Biochemist: The target is an HNH endonuclease from Hyphomicrobiales, possibly just one domain of it.

Target sequence: MAVSVQKLTKTGNYRGSPRDRGYDSKWDRLSIAFRKRHTCCLWCEQIGRDTLTDLVDHVIPVVDRPDLKYTWSNLMALCKHHHAQKGVMEVYAREQGLLNMLPEWSRHPEKRPLQFRPVV

Starting nanobody binder, numbered sequentially: QVQLQESGGGLVQAGGSLKLSCTASGLNSKILGMGWFRQIARKKREFVASIILDADISNYLDSVKGRFIISRDDAKNTLYLQMNSLKPEDTAVYYCAAWVDKGDGGDYDDPDYWGQGTQVTVSS

Structural biologist: All the structures and binding effects here are predictions, and none has been measured.

Biochemist: The first step changes the binder from I to P at position 52 in CDR2 and G to A at 106 in CDR3. I52 rests against target W72, while G106 has no stable contact. What happens?

Structural biologist: Affinity is expected to fall sharply, and the binder has no reliable placement. Proline may distort the backbone, though either replacement could be responsible.

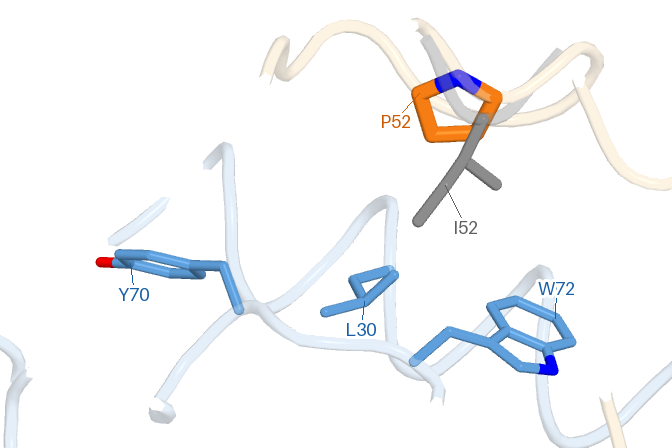
I to P at 52, overlaid on the parent pose near target L30, Y70 and W72, with the old side chain gray, the new orange and target residues blue. The close-ups each come from a single predicted structure, whose polar contacts are dashed; the text counts only contacts that most of the models share.

Biochemist: What about K to Y at position 102 and D to S at 109? Neither CDR3 residue holds the target steadily.

Structural biologist: The pair is expected to reduce affinity. The pose becomes uncertain, and the contacts don't explain why.

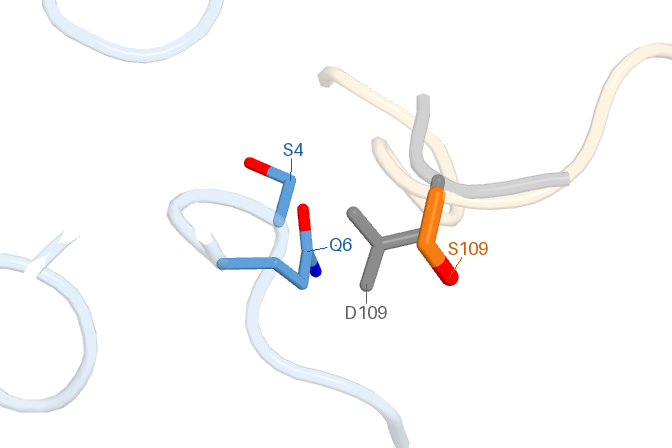
D to S at 109, overlaid on the parent pose near target S4 and Q6.

Biochemist: And S to A at position 58, where the CDR2 serine grazes target K26?

Structural biologist: Predicted affinity is essentially unchanged. Alanine grazes K26 too, so the hydroxyl seems dispensable. The parent sequence stays.

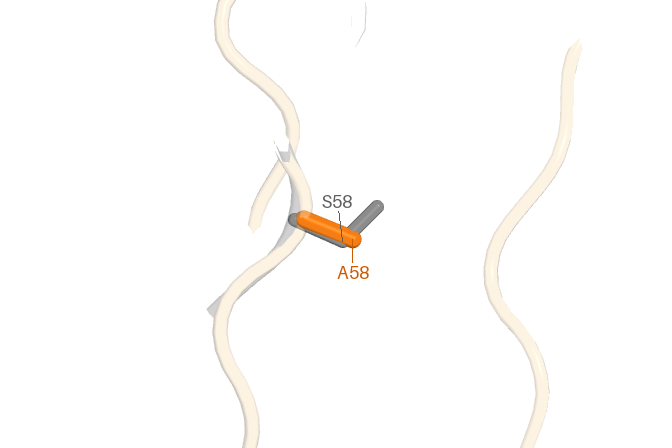
S to A at 58, with no target residue close enough to draw.

Biochemist: Next come N to Y at position 59, G to D at 106 and D to T at 109. Only N59, in CDR2, reaches the target, brushing Y70.

Structural biologist: A large loss of affinity is expected, with no dependable pose. Tyrosine might crowd target Y70, but the three effects can't be separated.

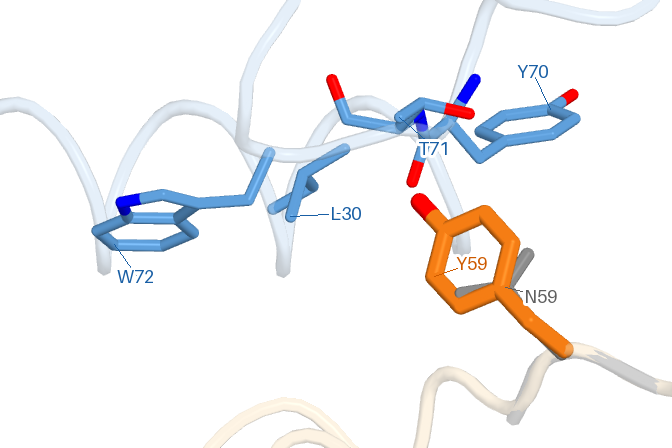
N to Y at 59, overlaid on the parent pose near target L30, Y70, T71 and W72.

Biochemist: Suppose we take D to E at position 54 and Y to D at 108? D54 forms a salt bridge with target R37, and Y108 lies against target W72 and S73.

Structural biologist: That is expected to reduce affinity, and the placement is unclear. Glutamate keeps the charge but lengthens its reach, while aspartate gives up an aromatic surface. Either could matter.

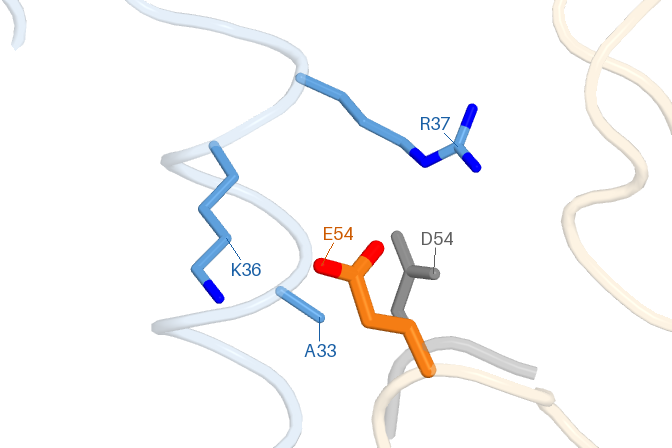
D to E at 54, near target A33, K36 and R37.

Biochemist: How about L to F at position 32, I to F at 52 and G to A at 106? L32, in CDR1, contacts target R37 and W72, and I52 shares that tryptophan.

Structural biologist: Expected affinity drops steeply, without a trustworthy pose. Two rings may overfill the space around W72, although the alanine could contribute.

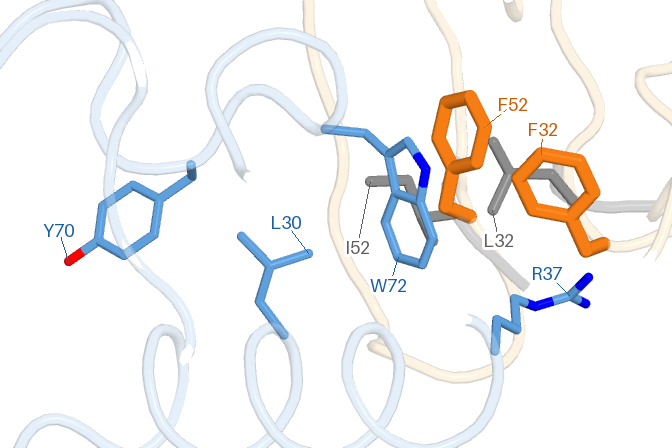
L to F at 32 and I to F at 52, overlaid on the parent pose near target L30, R37, Y70 and W72.

Biochemist: What does N to I at position 59 do alone, given the asparagine's light touch on target Y70?

Structural biologist: It is expected to reduce affinity greatly, leaving no convincing pose. A small polar side chain may matter here more than that faint contact suggests.

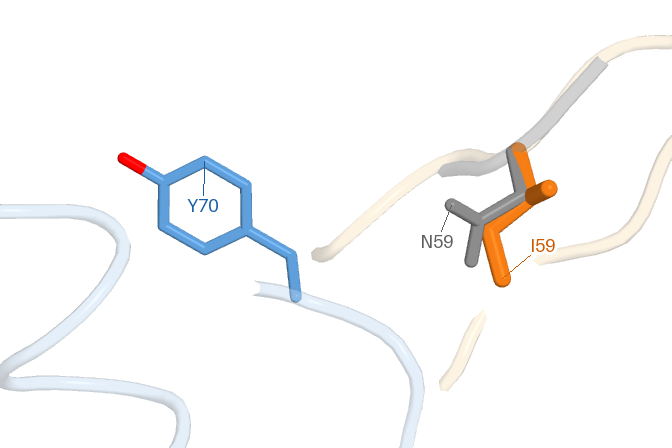
N to I at 59, overlaid on the parent pose near target Y70.

Biochemist: Now L to N at position 32 with N to Y at 59, changing the residues beside target R37, W72 and Y70?

Structural biologist: Weaker binding is predicted, with the pose unresolved. Plausibly, asparagine covers W72 poorly or tyrosine is too bulky. The starting sequence is still the parent.

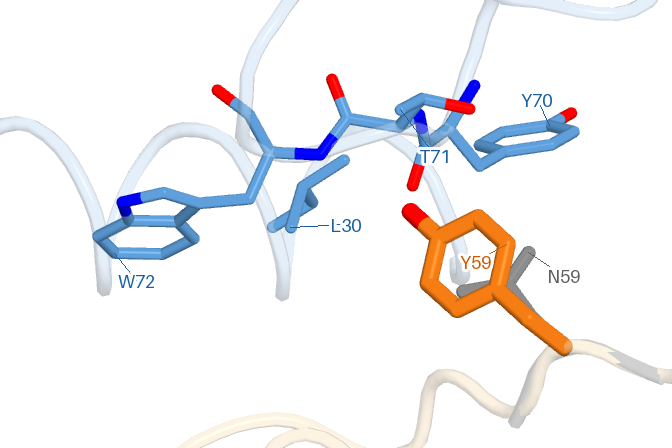
N to Y at 59, overlaid on the parent pose near target L30, Y70, T71 and W72.

Biochemist: This step combines S to A at position 58, W to F at 99 and V to G at 100. S58 skims target K26, and the two CDR3 residues make no lasting contact.

Structural biologist: Together they are expected to enhance affinity, and this becomes the parent sequence. The pose shifts, yet none of the new residues holds the target, so contacts don't explain the gain. Since A58 alone made little difference, I suspect the smaller residues let CDR3 settle differently.

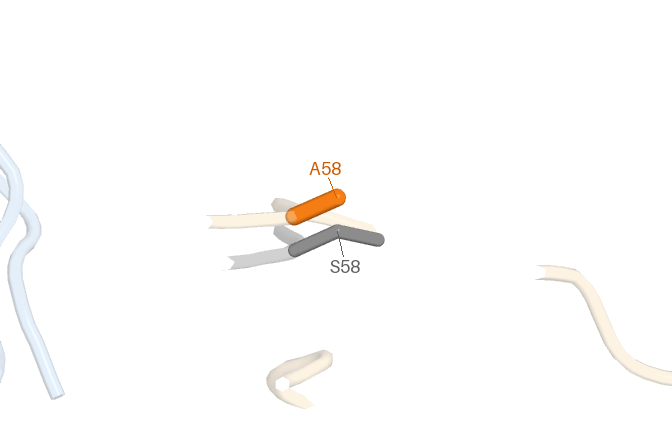
S to A at 58, with no target residue within drawing range.

Biochemist: Then L to I at position 32 and I to V at 52? Both touch target W72, and L32 also meets R37.

Structural biologist: Affinity is expected to rise, so both carry forward. Those contacts persist, and V52 adds target L30. In a shifted pose, binder N59 hydrogen-bonds to the backbone of target Y70, D101 meets target H38, and D104 forms a backbone-to-backbone bond with target L75, though I31 loses its bond to target R37. Compact branched side chains may seat the binder better.

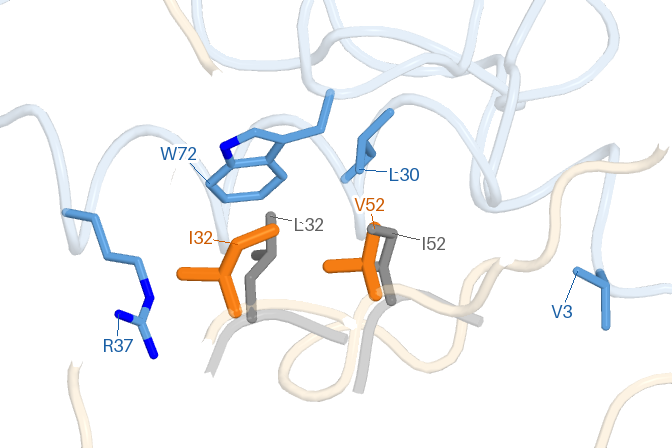
L to I at 32 and I to V at 52, near target V3, L30, R37 and W72.

Biochemist: Consider N to I at position 59, K to H at 102 and G to D at 103. N59 has that bond to target Y70, while K102 and G103 lightly touch the target around W72 and S73.

Structural biologist: These are expected to reduce affinity substantially. I59 touches Y70, but its side chain cannot hydrogen-bond. H102 has no firm contact, and D103 only grazes target H38 and R107. The binder moves, and CDR3 loses its backbone bonds to target S73 and L75, so the damage probably has several sources.

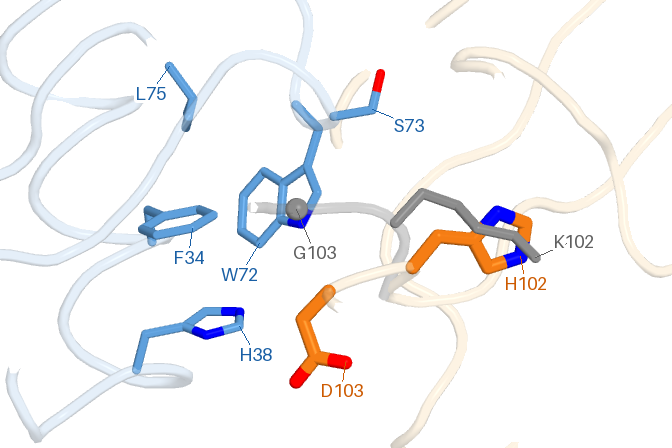
K to H at 102 and G to D at 103, near target F34, H38, W72, S73 and L75.

Biochemist: And D to N at position 104? The aspartate sits against target L42 and pairs its backbone with target L75.

Structural biologist: Expected affinity holds about level, and the parent keeps D104. Asparagine retains both contacts, hydrogen-bonds to target H38 and touches M76. The negative charge appears unnecessary.

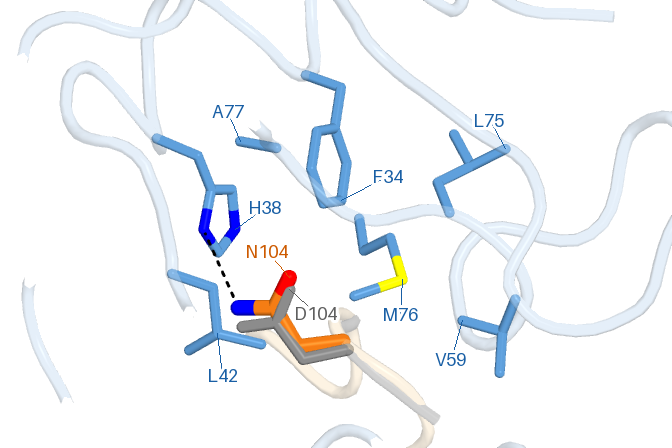
D to N at 104, near target H38, L42, L75 and M76.

Biochemist: What about I back to L at position 32, K to Y at 102 and G to R at 103? I32 contacts target R37 and W72, and the other two skim W72 and S73.

Structural biologist: The combination is expected to reduce affinity. L32 keeps those contacts, Y102 and R103 meet target H38, and salt bridges link R103 to target E45 and D104 to target R37. But the pose shifts and the backbone bonds to target S73 and L75 disappear, which may outweigh the gains.

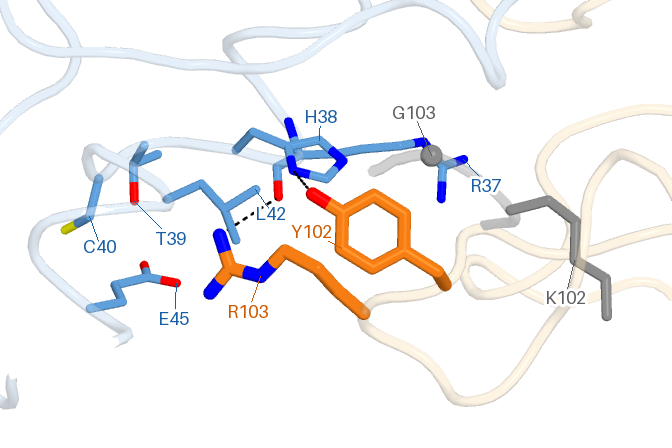
K to Y at 102 and G to R at 103 near target R37, H38 and E45, with the parent overlaid on the new pose.

Biochemist: Take G to Y at position 105, whose backbone bonds to target S73 and R107.

Structural biologist: Little change in affinity is expected, and the glycine stays. In an altered pose, tyrosine reaches target I60, L68 and P103 and hydrogen-bonds to R65. The glycine's bonds go, as does D104's hold on target L42 and L75, so gains and losses seem to cancel.

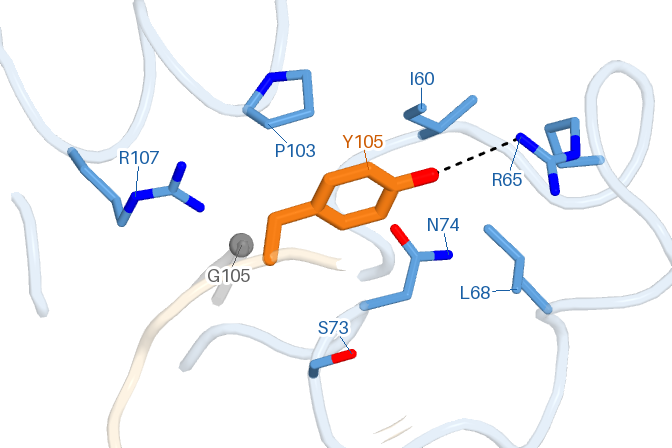
G to Y at 105, near target I60, R65, L68, P103 and R107.

Biochemist: How does I to V at position 57 fare, where CDR2 leans on target K26 and L30?

Structural biologist: It is expected to enhance affinity and joins the parent sequence. Valine keeps both contacts, and binder D56 gains a backbone hydrogen bond to target R29. Trimming one carbon may let the loop approach that helix more closely.

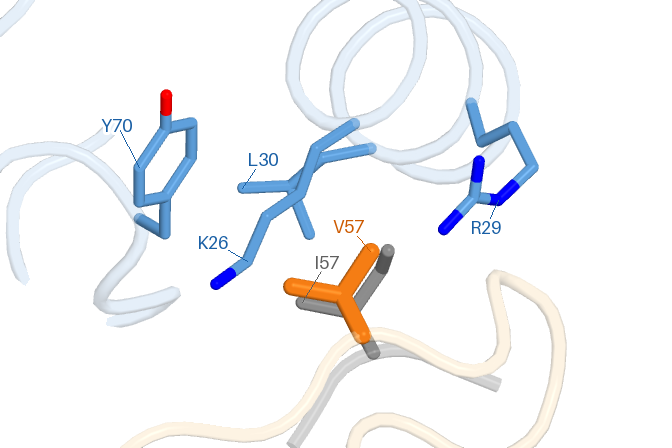
I to V at 57, near target K26, R29, L30 and Y70.

Biochemist: And A to L at position 55? The alanine nestles against target R29 and L30, with a backbone bond to R29.

Structural biologist: Predicted affinity falls markedly. Leucine touches target L30 and A33, and new contacts form with target Y70 and T71. However, binder positions 55 and 56 lose their bonds to target R29, and S29 loses its bond to target R37. The extra bulk probably pushes the loop off the helix.

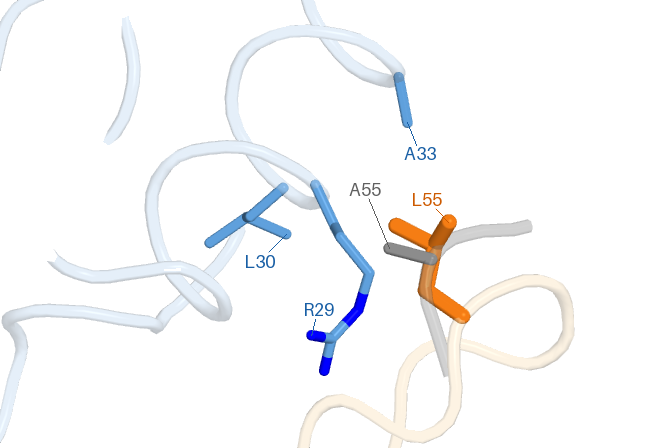
A to L at 55, near target R29, L30 and A33.

Biochemist: Next, D to S at position 101 and D to F at 104? D101 hydrogen-bonds to target H38 and W72, while D104 engages target L42 and L75.

Structural biologist: They are expected to reduce affinity severely. S101 has no persistent contact, F104 bonds through its backbone to target S73 instead, and Y108 leaves target T71. Serine may be too short, or phenylalanine too large.

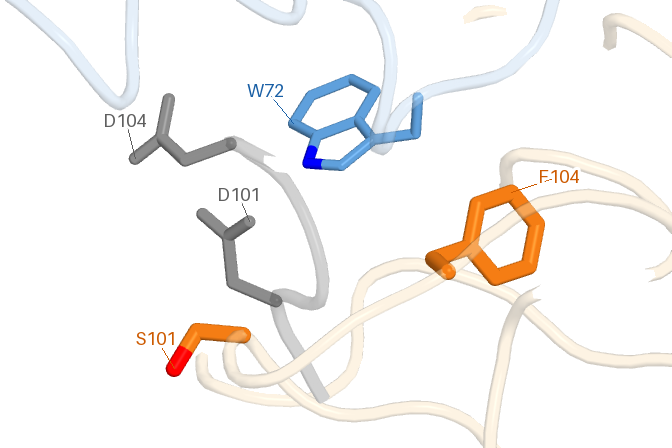
D to S at 101 and D to F at 104 near target W72, with the parent overlaid on the new pose.

Biochemist: What of V to W at position 52, D to Y at 101 and G to R at 103? V52 contacts target L30 and W72, D101 bonds to H38 and W72, and G103 brushes W72 and its surroundings.

Structural biologist: Much weaker binding is expected, with no credible pose, so the parent stands. Three larger side chains may crowd W72, though none can be singled out.

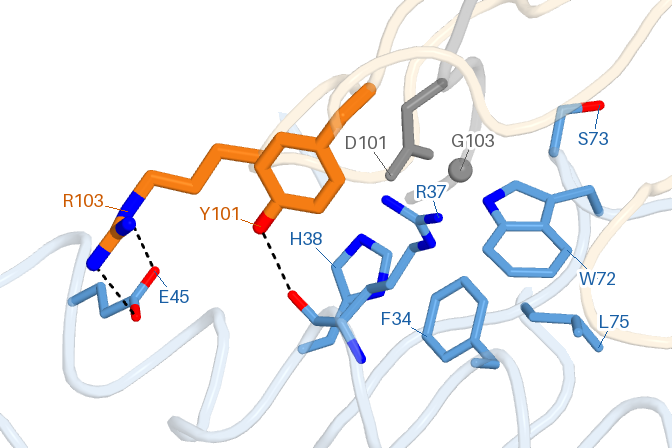
D to Y at 101 and G to R at 103, near target F34, R37, H38, E45, W72, S73 and L75.

Biochemist: Which design comes out best overall?

Structural biologist: The one carrying I32, V52, V57, A58, F99 and G100. It is expected to bind far better than the starting nanobody, with moderate confidence in the modelled interface.

Final sequence: QVQLQESGGGLVQAGGSLKLSCTASGLNSKIIGMGWFRQIARKKREFVASIVLDADVANYLDSVKGRFIISRDDAKNTLYLQMNSLKPEDTAVYYCAAFGDKGDGGDYDDPDYWGQGTQVTVSS

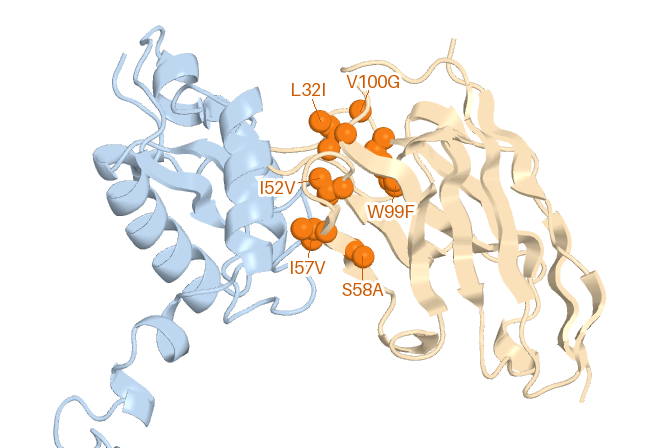
The final complex, with the target pale blue, the binder pale orange and side chains that differ from the start as orange spheres.

Biochemist: So what does this target want from a binder?

Structural biologist: The predictions favor compact hydrophobic side chains at binder positions 32, 52 and 57 against target W72, L30 and K26, and a small alanine at 55 beside target R29. Polar anchors surround them: D54 pairs with target R37, N59 bonds to the backbone of target Y70, and D101 to target H38 and W72. In CDR3, the predictions favor aspartate or asparagine at 104, backbone bonds to target S73 and L75, and Y108 against target T71 and S73. Tyrosine at 105 is tolerated without a net gain.

They argue against leucine at 55 and isoleucine at 59. Less certainly, since those replacements come in groups, they disfavor aromatics at 32, 52 and 59, proline at 52, and giving up D101 or G103.